# Nanobody contacts with a bacterial 6-carboxy-5,6,7,8-tetrahydropterin synthase

The nanobody covers a surface of bacterial 6-carboxy-5,6,7,8-tetrahydropterin synthase made up of a short strand, helical segments and connecting loops, where charged and hydrophobic side chains lie close together. All structures and binding outcomes here are predictions, with no measurements behind them.

Target sequence: MYTVSKTFSFCYGHRLVGDHTKCRHLHGHTAKVTISLRQEKLDEKGMVVHFAKLKETIGKWIDDEIDHTMLLSENDPIKEMLAKSGERFLLLPFSPTAENLARYIFEKTKEFGFPVEQVELWESENAKAMYSI

Starting nanobody: EVQLVESGGGLVQAGGSLRLFCAASGFTVSNYLTAWLRQAPGKRREWVAMILRSGDTIYADSVKDRFTISRDNAKNTVSLQMNSLKPEDTAIYFCAANELDSVPRDDGYQHWGQGTQVTVSS

A model of the two together, with the target as the first chain:
Amino acid sequence: MYTVSKTFSFCYGHRLVGDHTKCRHLHGHTAKVTISLRQEKLDEKGMVVHFAKLKETIGKWIDDEIDHTMLLSENDPIKEMLAKSGERFLLLPFSPTAENLARYIFEKTKEFGFPVEQVELWESENAKAMYSI
Amino acid sequence: EVQLVESGGGLVQAGGSLRLFCAASGFTVSNYLTAWLRQAPGKRREWVAMILRSGDTIYADSVKDRFTISRDNAKNTVSLQMNSLKPEDTAIYFCAANELDSVPRDDGYQHWGQGTQVTVSS
């Protein structure tokens, strides 16, 4: 089995509604996401996939939808204040934890047709969440 | 092949009412965030109202309690009921939509209608 990985950098803001720590307040991360693909056979050119295809699909989607964006649970009441202020945000049907975001990016990568094995999201130099098969 | 077509614009006296319609084709309106925006002459385009996939609605302060956004899934349309109209409501009104409940900064919506003129005379 062959495995290849590509890392993308982005930043996002969020909060965890109902959390008992400082995470209940709006805050942000400079994050790195590593997407790992796994395949039994290489293509004619000896690759699992050309990395440019990842950049053009999931990389662009991250840039367009996640990067520089406030990520909120769809039930977060702050959405009205953010909308009135002209802020950029995305409402999600789950709490925007690192764990859920790793899974979200995993599923989106799968929708683009890639043989994704694992997504690893670093929200700081020392903290990561991972979603894998 | 996604299209949004606005209708219902026109000339109305201050204090009057008008209903705008946004007809969608190429997608199902209940799967998209839909917004109304407006642009007055010489001004930046501004957000007016939005309806989320859940059916939740959000309004700009300038139109709250006067305007109502609603969705008709059977007709695949979104509408904007505008009551108690003021001359400052004069603008071109645009329907816009995004996949997911993504609210873009500025004019970053994926799909736009052509706009419909609303003119409120004093």

Numbering is sequential along each chain, not by an antibody scheme. Every swap is in the binder and is judged against the baseline, the best design so far.

## CDR2 and CDR3 against the helices and strand

There is reason to expect that I58H, in CDR2, weakens binding. The isoleucine rests against target helix residues E80 and A83, whereas the histidine design cannot be placed reliably. A polar ring may be a poor substitute for that aliphatic contact.

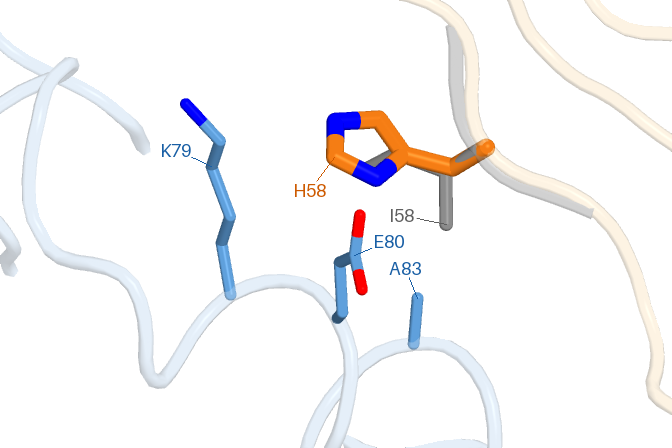
I58H overlaid on the earlier pose, with the old side chain gray, the new one orange, and target K79, E80 and A83 blue. Only one of the repeated predictions is pictured each time, with dashes for its possible hydrogen bonds; the text follows the consensus of the predictions, so the two can differ.

For D56S with V103Y, predicted affinity goes down. In the baseline, CDR2 residue D56 forms a salt bridge with target K79, while CDR3 residue V103 lies against target F89 and hydrogen-bonds to it backbone to backbone. The variant has no dependable pose, and the lost charge cannot be separated from the added bulk.

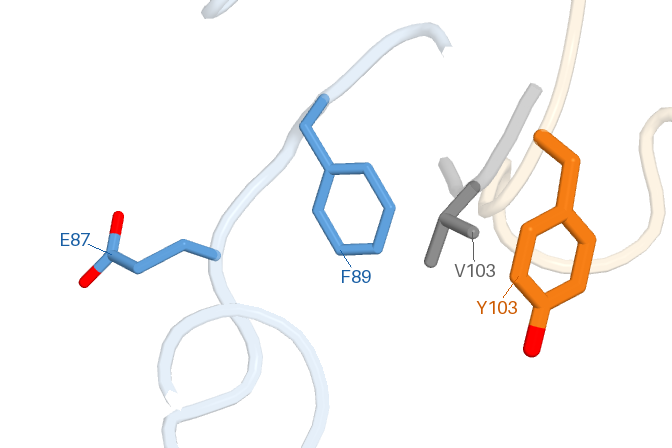
V103Y with target E87 and F89.

Next to the baseline, the CDR3 variant carrying S102Y and V103I is predicted to bind worse. The swaps enlarge both the serine that hydrogen-bonds to target E65 and the valine on target F89. Crowding is plausible, although no trustworthy placement is available to show it.

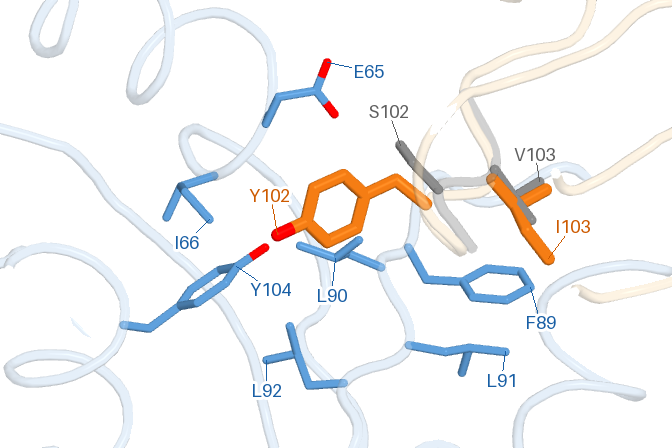
S102Y and V103I overlaid on the earlier pose, with target residues including E65, F89 and L90.

Consider D56I. It greatly helps predicted binding and gives the new baseline. The salt bridge to target K79 is exchanged for nonpolar contact with target E74 and L91, and the pose shifts. Binder I58 reaches target F89, L100 reaches target D64, and framework K64 pairs with target E80. Meanwhile, binder D61 loses its salt bridge to target K84, and D101 leaves target L91. The gain may reflect both hydrophobic burial and this repositioning.

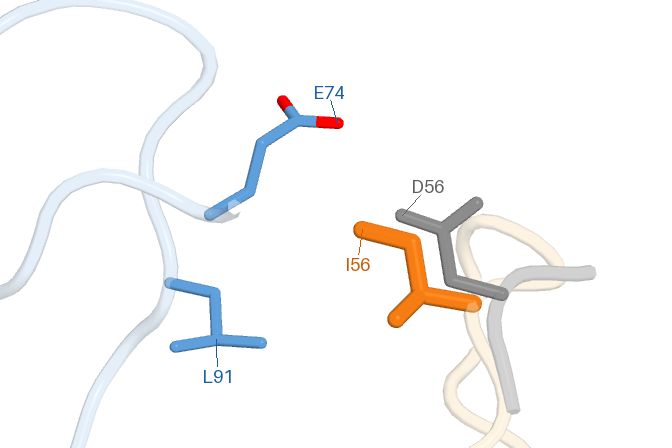
D56I with target E74 and L91, the old binder overlaid on the new pose.

There is reason to expect that I58P with S102N makes binding much weaker. Baseline I58 contacts target K79, E80 and F89, while S102 hydrogen-bonds to target E65 and touches L90. Proline could distort CDR2 and asparagine could upset those bonds, but the variant's pose is too uncertain to tell.

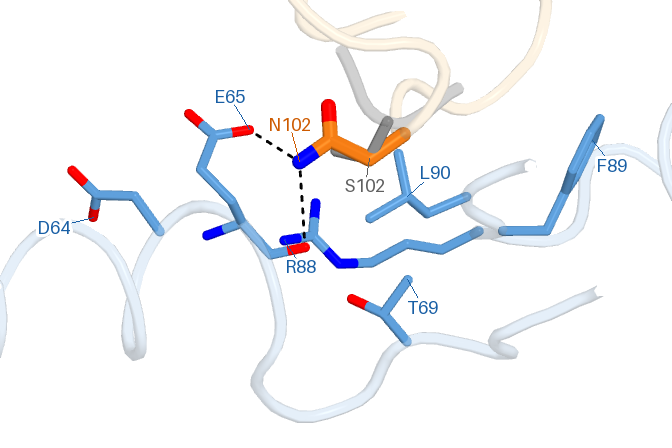
S102N with target residues including E65, R88 and L90.

For I56E with D106N, computed affinity falls. E56 restores the salt bridge to target K79 at the expense of contact with E74 and L91, and CDR3 position 106 lets go of target G86. The pose shifts, drawing binder I58 off target K79 and F89. This partial reversal of D56I suggests that an acid at 56 favors a poorer arrangement, although D106N may contribute.

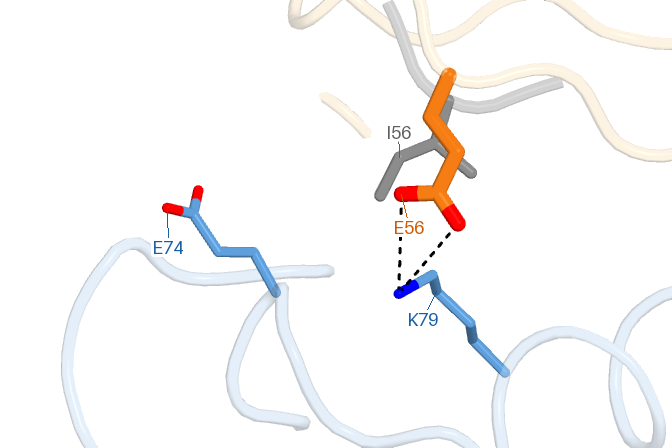
I56E with target E74 and K79, the old binder overlaid on the new pose.

## The strand and its neighboring loops

Next to the baseline, the P104Y variant is predicted to bind far worse. This CDR3 proline only grazes target G86, E87 and R88, yet its replacement leaves no reliable pose. Such light contacts do not explain the loss; proline may hold the loop in shape, or tyrosine may not fit.

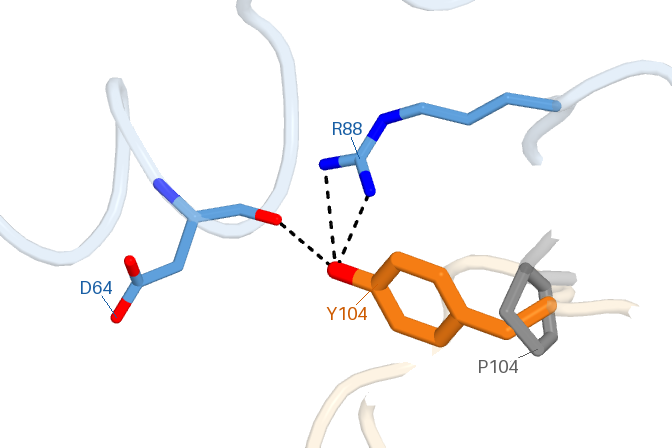
P104Y with target D64 and R88.

Consider L52E, in CDR2. It severely hurts predicted binding. The leucine sits against target L91, and the glutamate design finds no convincing placement. Putting a charge against this hydrophobic strand residue probably carries a desolvation cost.

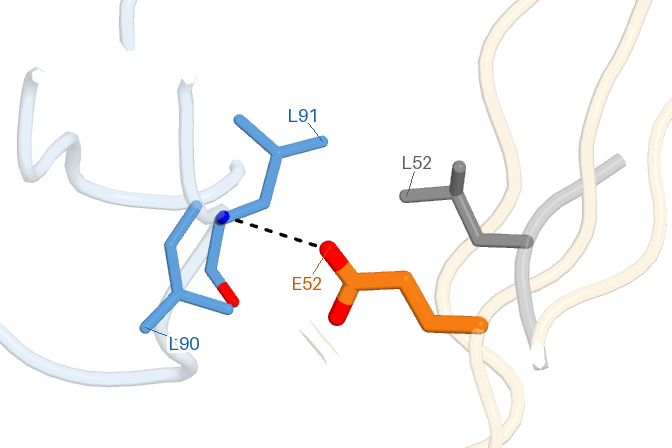
L52E with target L90 and L91.

There is reason to expect that I56S weakens binding. Serine keeps neither of isoleucine's contacts with target E74 and L91, and binder I58 loses target K79. Isoleucine thus appears to contribute useful nonpolar surface, beyond simply lacking a charge.

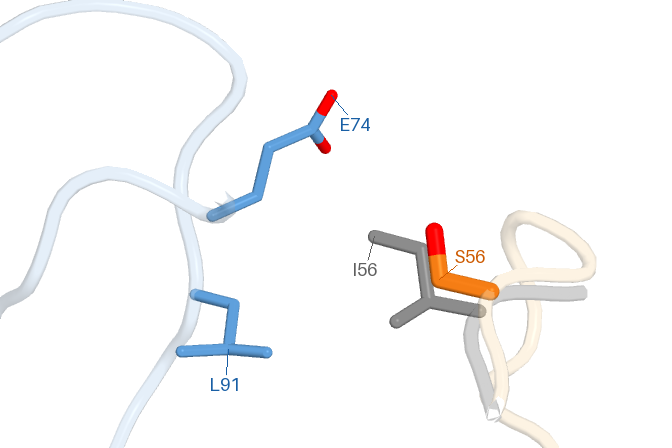
I56S with target E74 and L91.

For I58L with S102T, predicted affinity rises, and both swaps enter the baseline. L58 keeps the same target partners, K79, E80 and F89. T102 retains serine's interactions, adds a hydrogen bond to the target E65 backbone, and fits against E65 and R88. Binder K64 loses its salt bridge to target E80. Threonine's extra methyl group may improve the fit, but neither swap is tested alone.

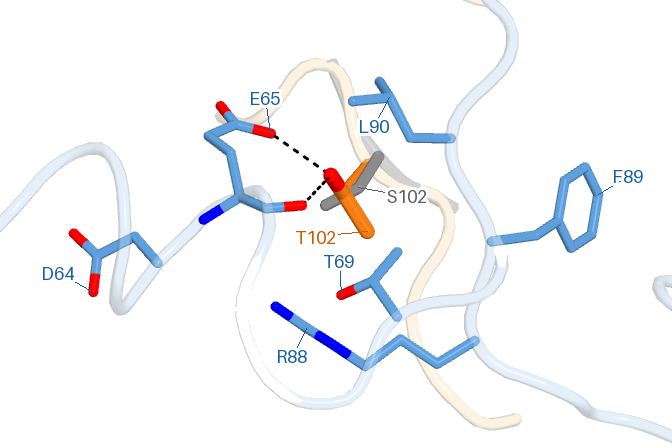
S102T with target residues including E65, R88 and L90.

Next to the baseline, the CDR3 variant carrying R105G and D106I is predicted to bind better, and it is carried forward. Position 105 stays at the fringe of the interface, while I106 keeps the contact with target G86 and adds a main-chain hydrogen bond to it. Glycine's flexibility, the removal of aspartate's charge, or both may let the two loops align.

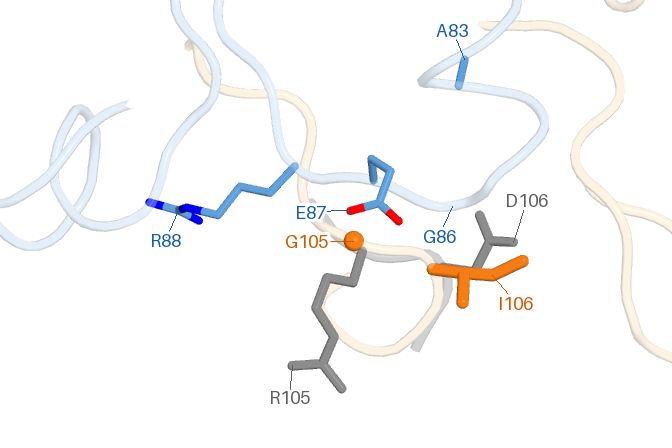
R105G and D106I with target A83, G86, E87 and R88.

## CDR2 near target E74, K79 and E80

Consider Y59R. It leaves predicted binding about the same and is not retained. Tyrosine and arginine each only brush target E80, so the added positive charge seems too peripheral to form a useful pair.

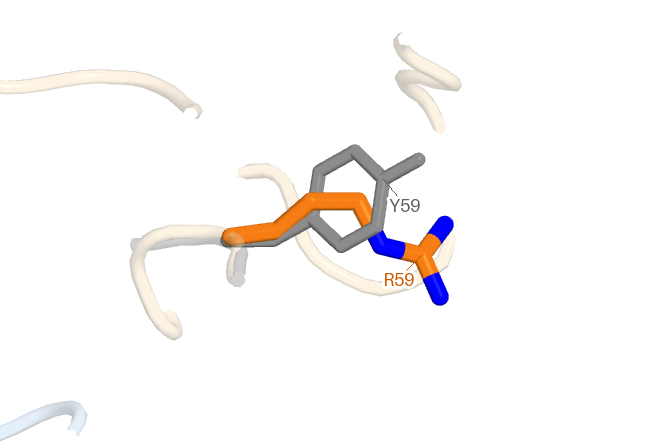
Y59R, with no target residue near enough to be drawn.

There is reason to expect that I56Y with G105S weakens binding. In this baseline I56 rests on target E74, whereas tyrosine contacts K79 and L91 instead. S105 remains as marginal to the target as glycine. The cost could come from the redirected side chain at 56 or from reduced backbone freedom at 105.

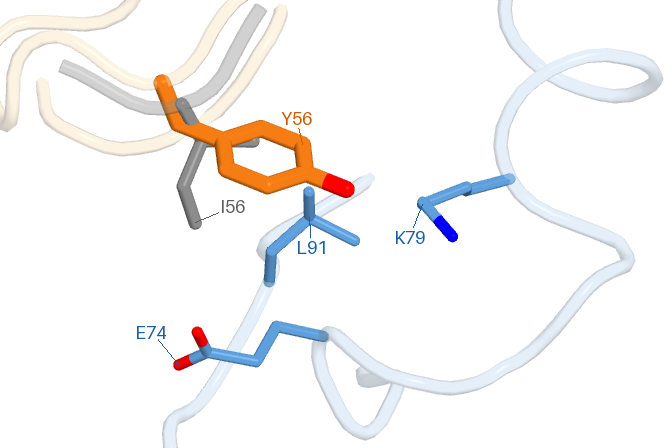
I56Y with target E74, K79 and L91.

## CDR3 between target E65 and the strand

For L100R with D101L, computed affinity is essentially flat, and the baseline stands. R100 keeps contact with target D64 and E65 and forms a salt bridge to D64, but approaches the positive target K60. L101 replaces an acid near target E65 with nonpolar contact and preserves the backbone hydrogen bond. Gains and costs may cancel.

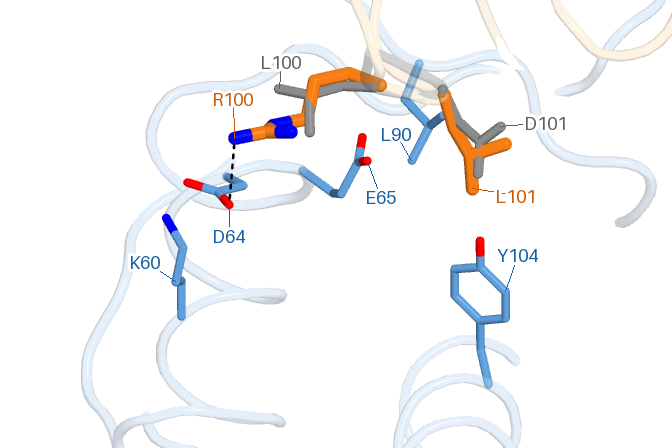
L100R and D101L with target residues including K60, D64 and E65.

Next to the baseline, the variant carrying M50L and V103L is predicted to bind far worse. CDR2 position 50 loses its faint contact with target A83. L103 preserves valine's interactions with target F89, but binder T102 slips off target L90 and I106 loses its hydrogen bond to target G86. A longer side chain at 103 may displace its neighbors, although M50L could share responsibility.

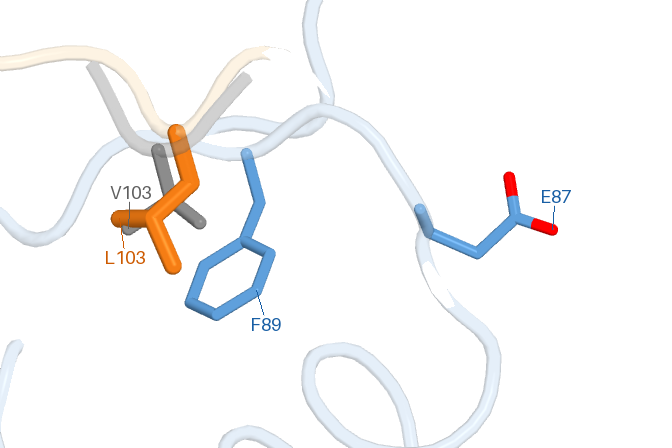
V103L with target E87 and F89.

Consider T102H. It hurts predicted binding. Histidine adds hydrogen bonds to target R88 and the D64 backbone, but gives up threonine's close fit against target E65 and the bond to that residue's backbone. Binder I106 also sits less snugly on target G86. The site appears to suit a compact hydroxyl side chain better than a ring.

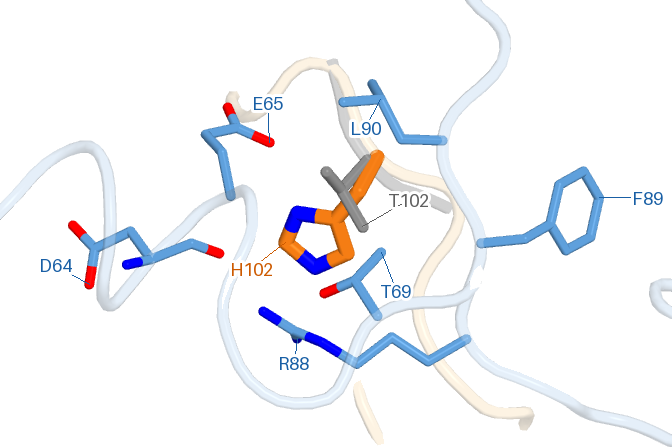
T102H with target residues including D64, E65 and R88.

There is reason to expect that D101G with V103T makes binding much weaker. The backbone hydrogen bonds to target E65 and F89 survive, T103 adds bonds to the target backbone at E87 and F89, and binder T102 gains contact with F89. These contacts do not account for the loss. Glycine may loosen the loop, or burying a hydroxyl may cost more than its bonds repay.

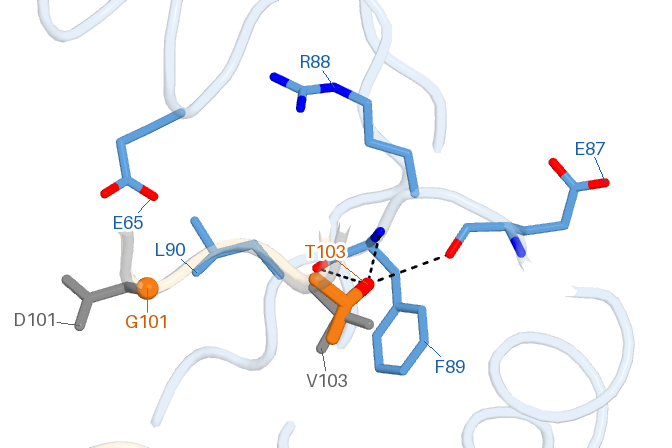
D101G and V103T with target residues including E65, E87 and F89.

For D101E with V103I, predicted affinity drops. E101 keeps the backbone hydrogen bond to target E65 without the close approach of like charges, and I103 stays on target F89. However, binder T102 loses target L90, as it does in the V103L design. This again hints that bulk at 103 disturbs the loop, although neither swap is isolated.

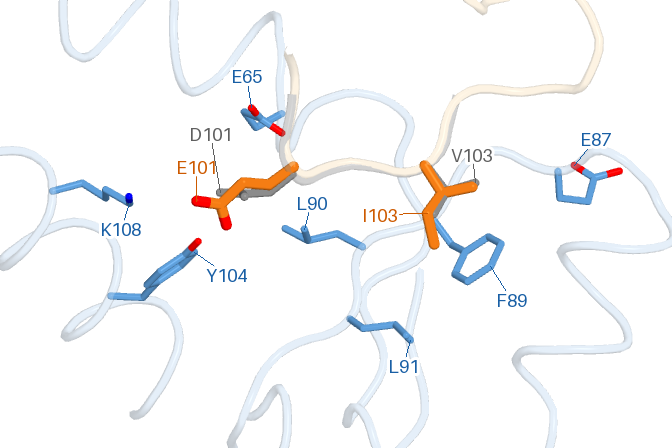
D101E and V103I with target residues including E65, F89 and L90.

## The whole interface

The best design carries D56I, I58L, S102T, R105G and D106I. It is predicted to bind far better than the starting nanobody, and its interface is modelled with confidence.

Final nanobody: EVQLVESGGGLVQAGGSLRLFCAASGFTVSNYLTAWLRQAPGKRREWVAMILRSGITLYADSVKDRFTISRDNAKNTVSLQMNSLKPEDTAIYFCAANELDTVPGIDGYQHWGQGTQVTVSS

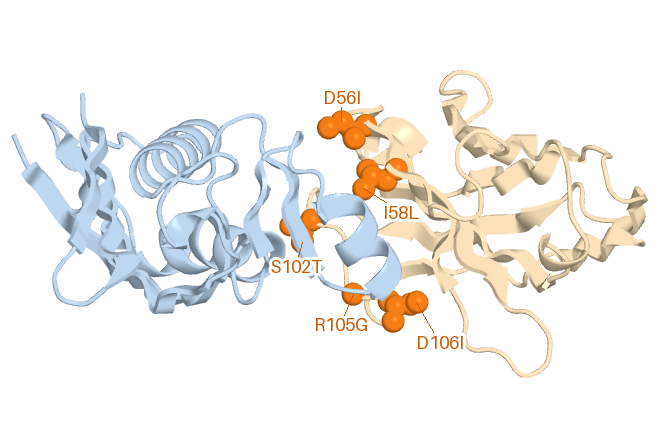
The final complex, with the target pale blue, the binder pale orange, and side chains that differ from the start shown as orange spheres.

The predictions favor an aliphatic CDR2 face, with L52 on target L91, I56 on target E74, and L58 across target K79, E80 and F89. Framework W47, which is never varied, covers target A83 and K84. In CDR3, they favor compact side chains and backbone hydrogen bonds: T102 at target E65, V103 along target F89, proline at 104, and the G105–I106 pair beside target G86. Binder positions 100 and 101 meet the acidic patch of target D64 and E65 and tolerate at least one joint replacement.

The predictions disfavor an acid at 52 or 56, even when it supplies a salt bridge at 56, along with serine at 56, histidine at 58 or 102, and tyrosine at 104. Every design that replaces V103 also fares worse, although each carries a second swap. On this surface, added hydrogen bonds or charge pairs do not by themselves improve predicted binding, and close fit appears to matter more.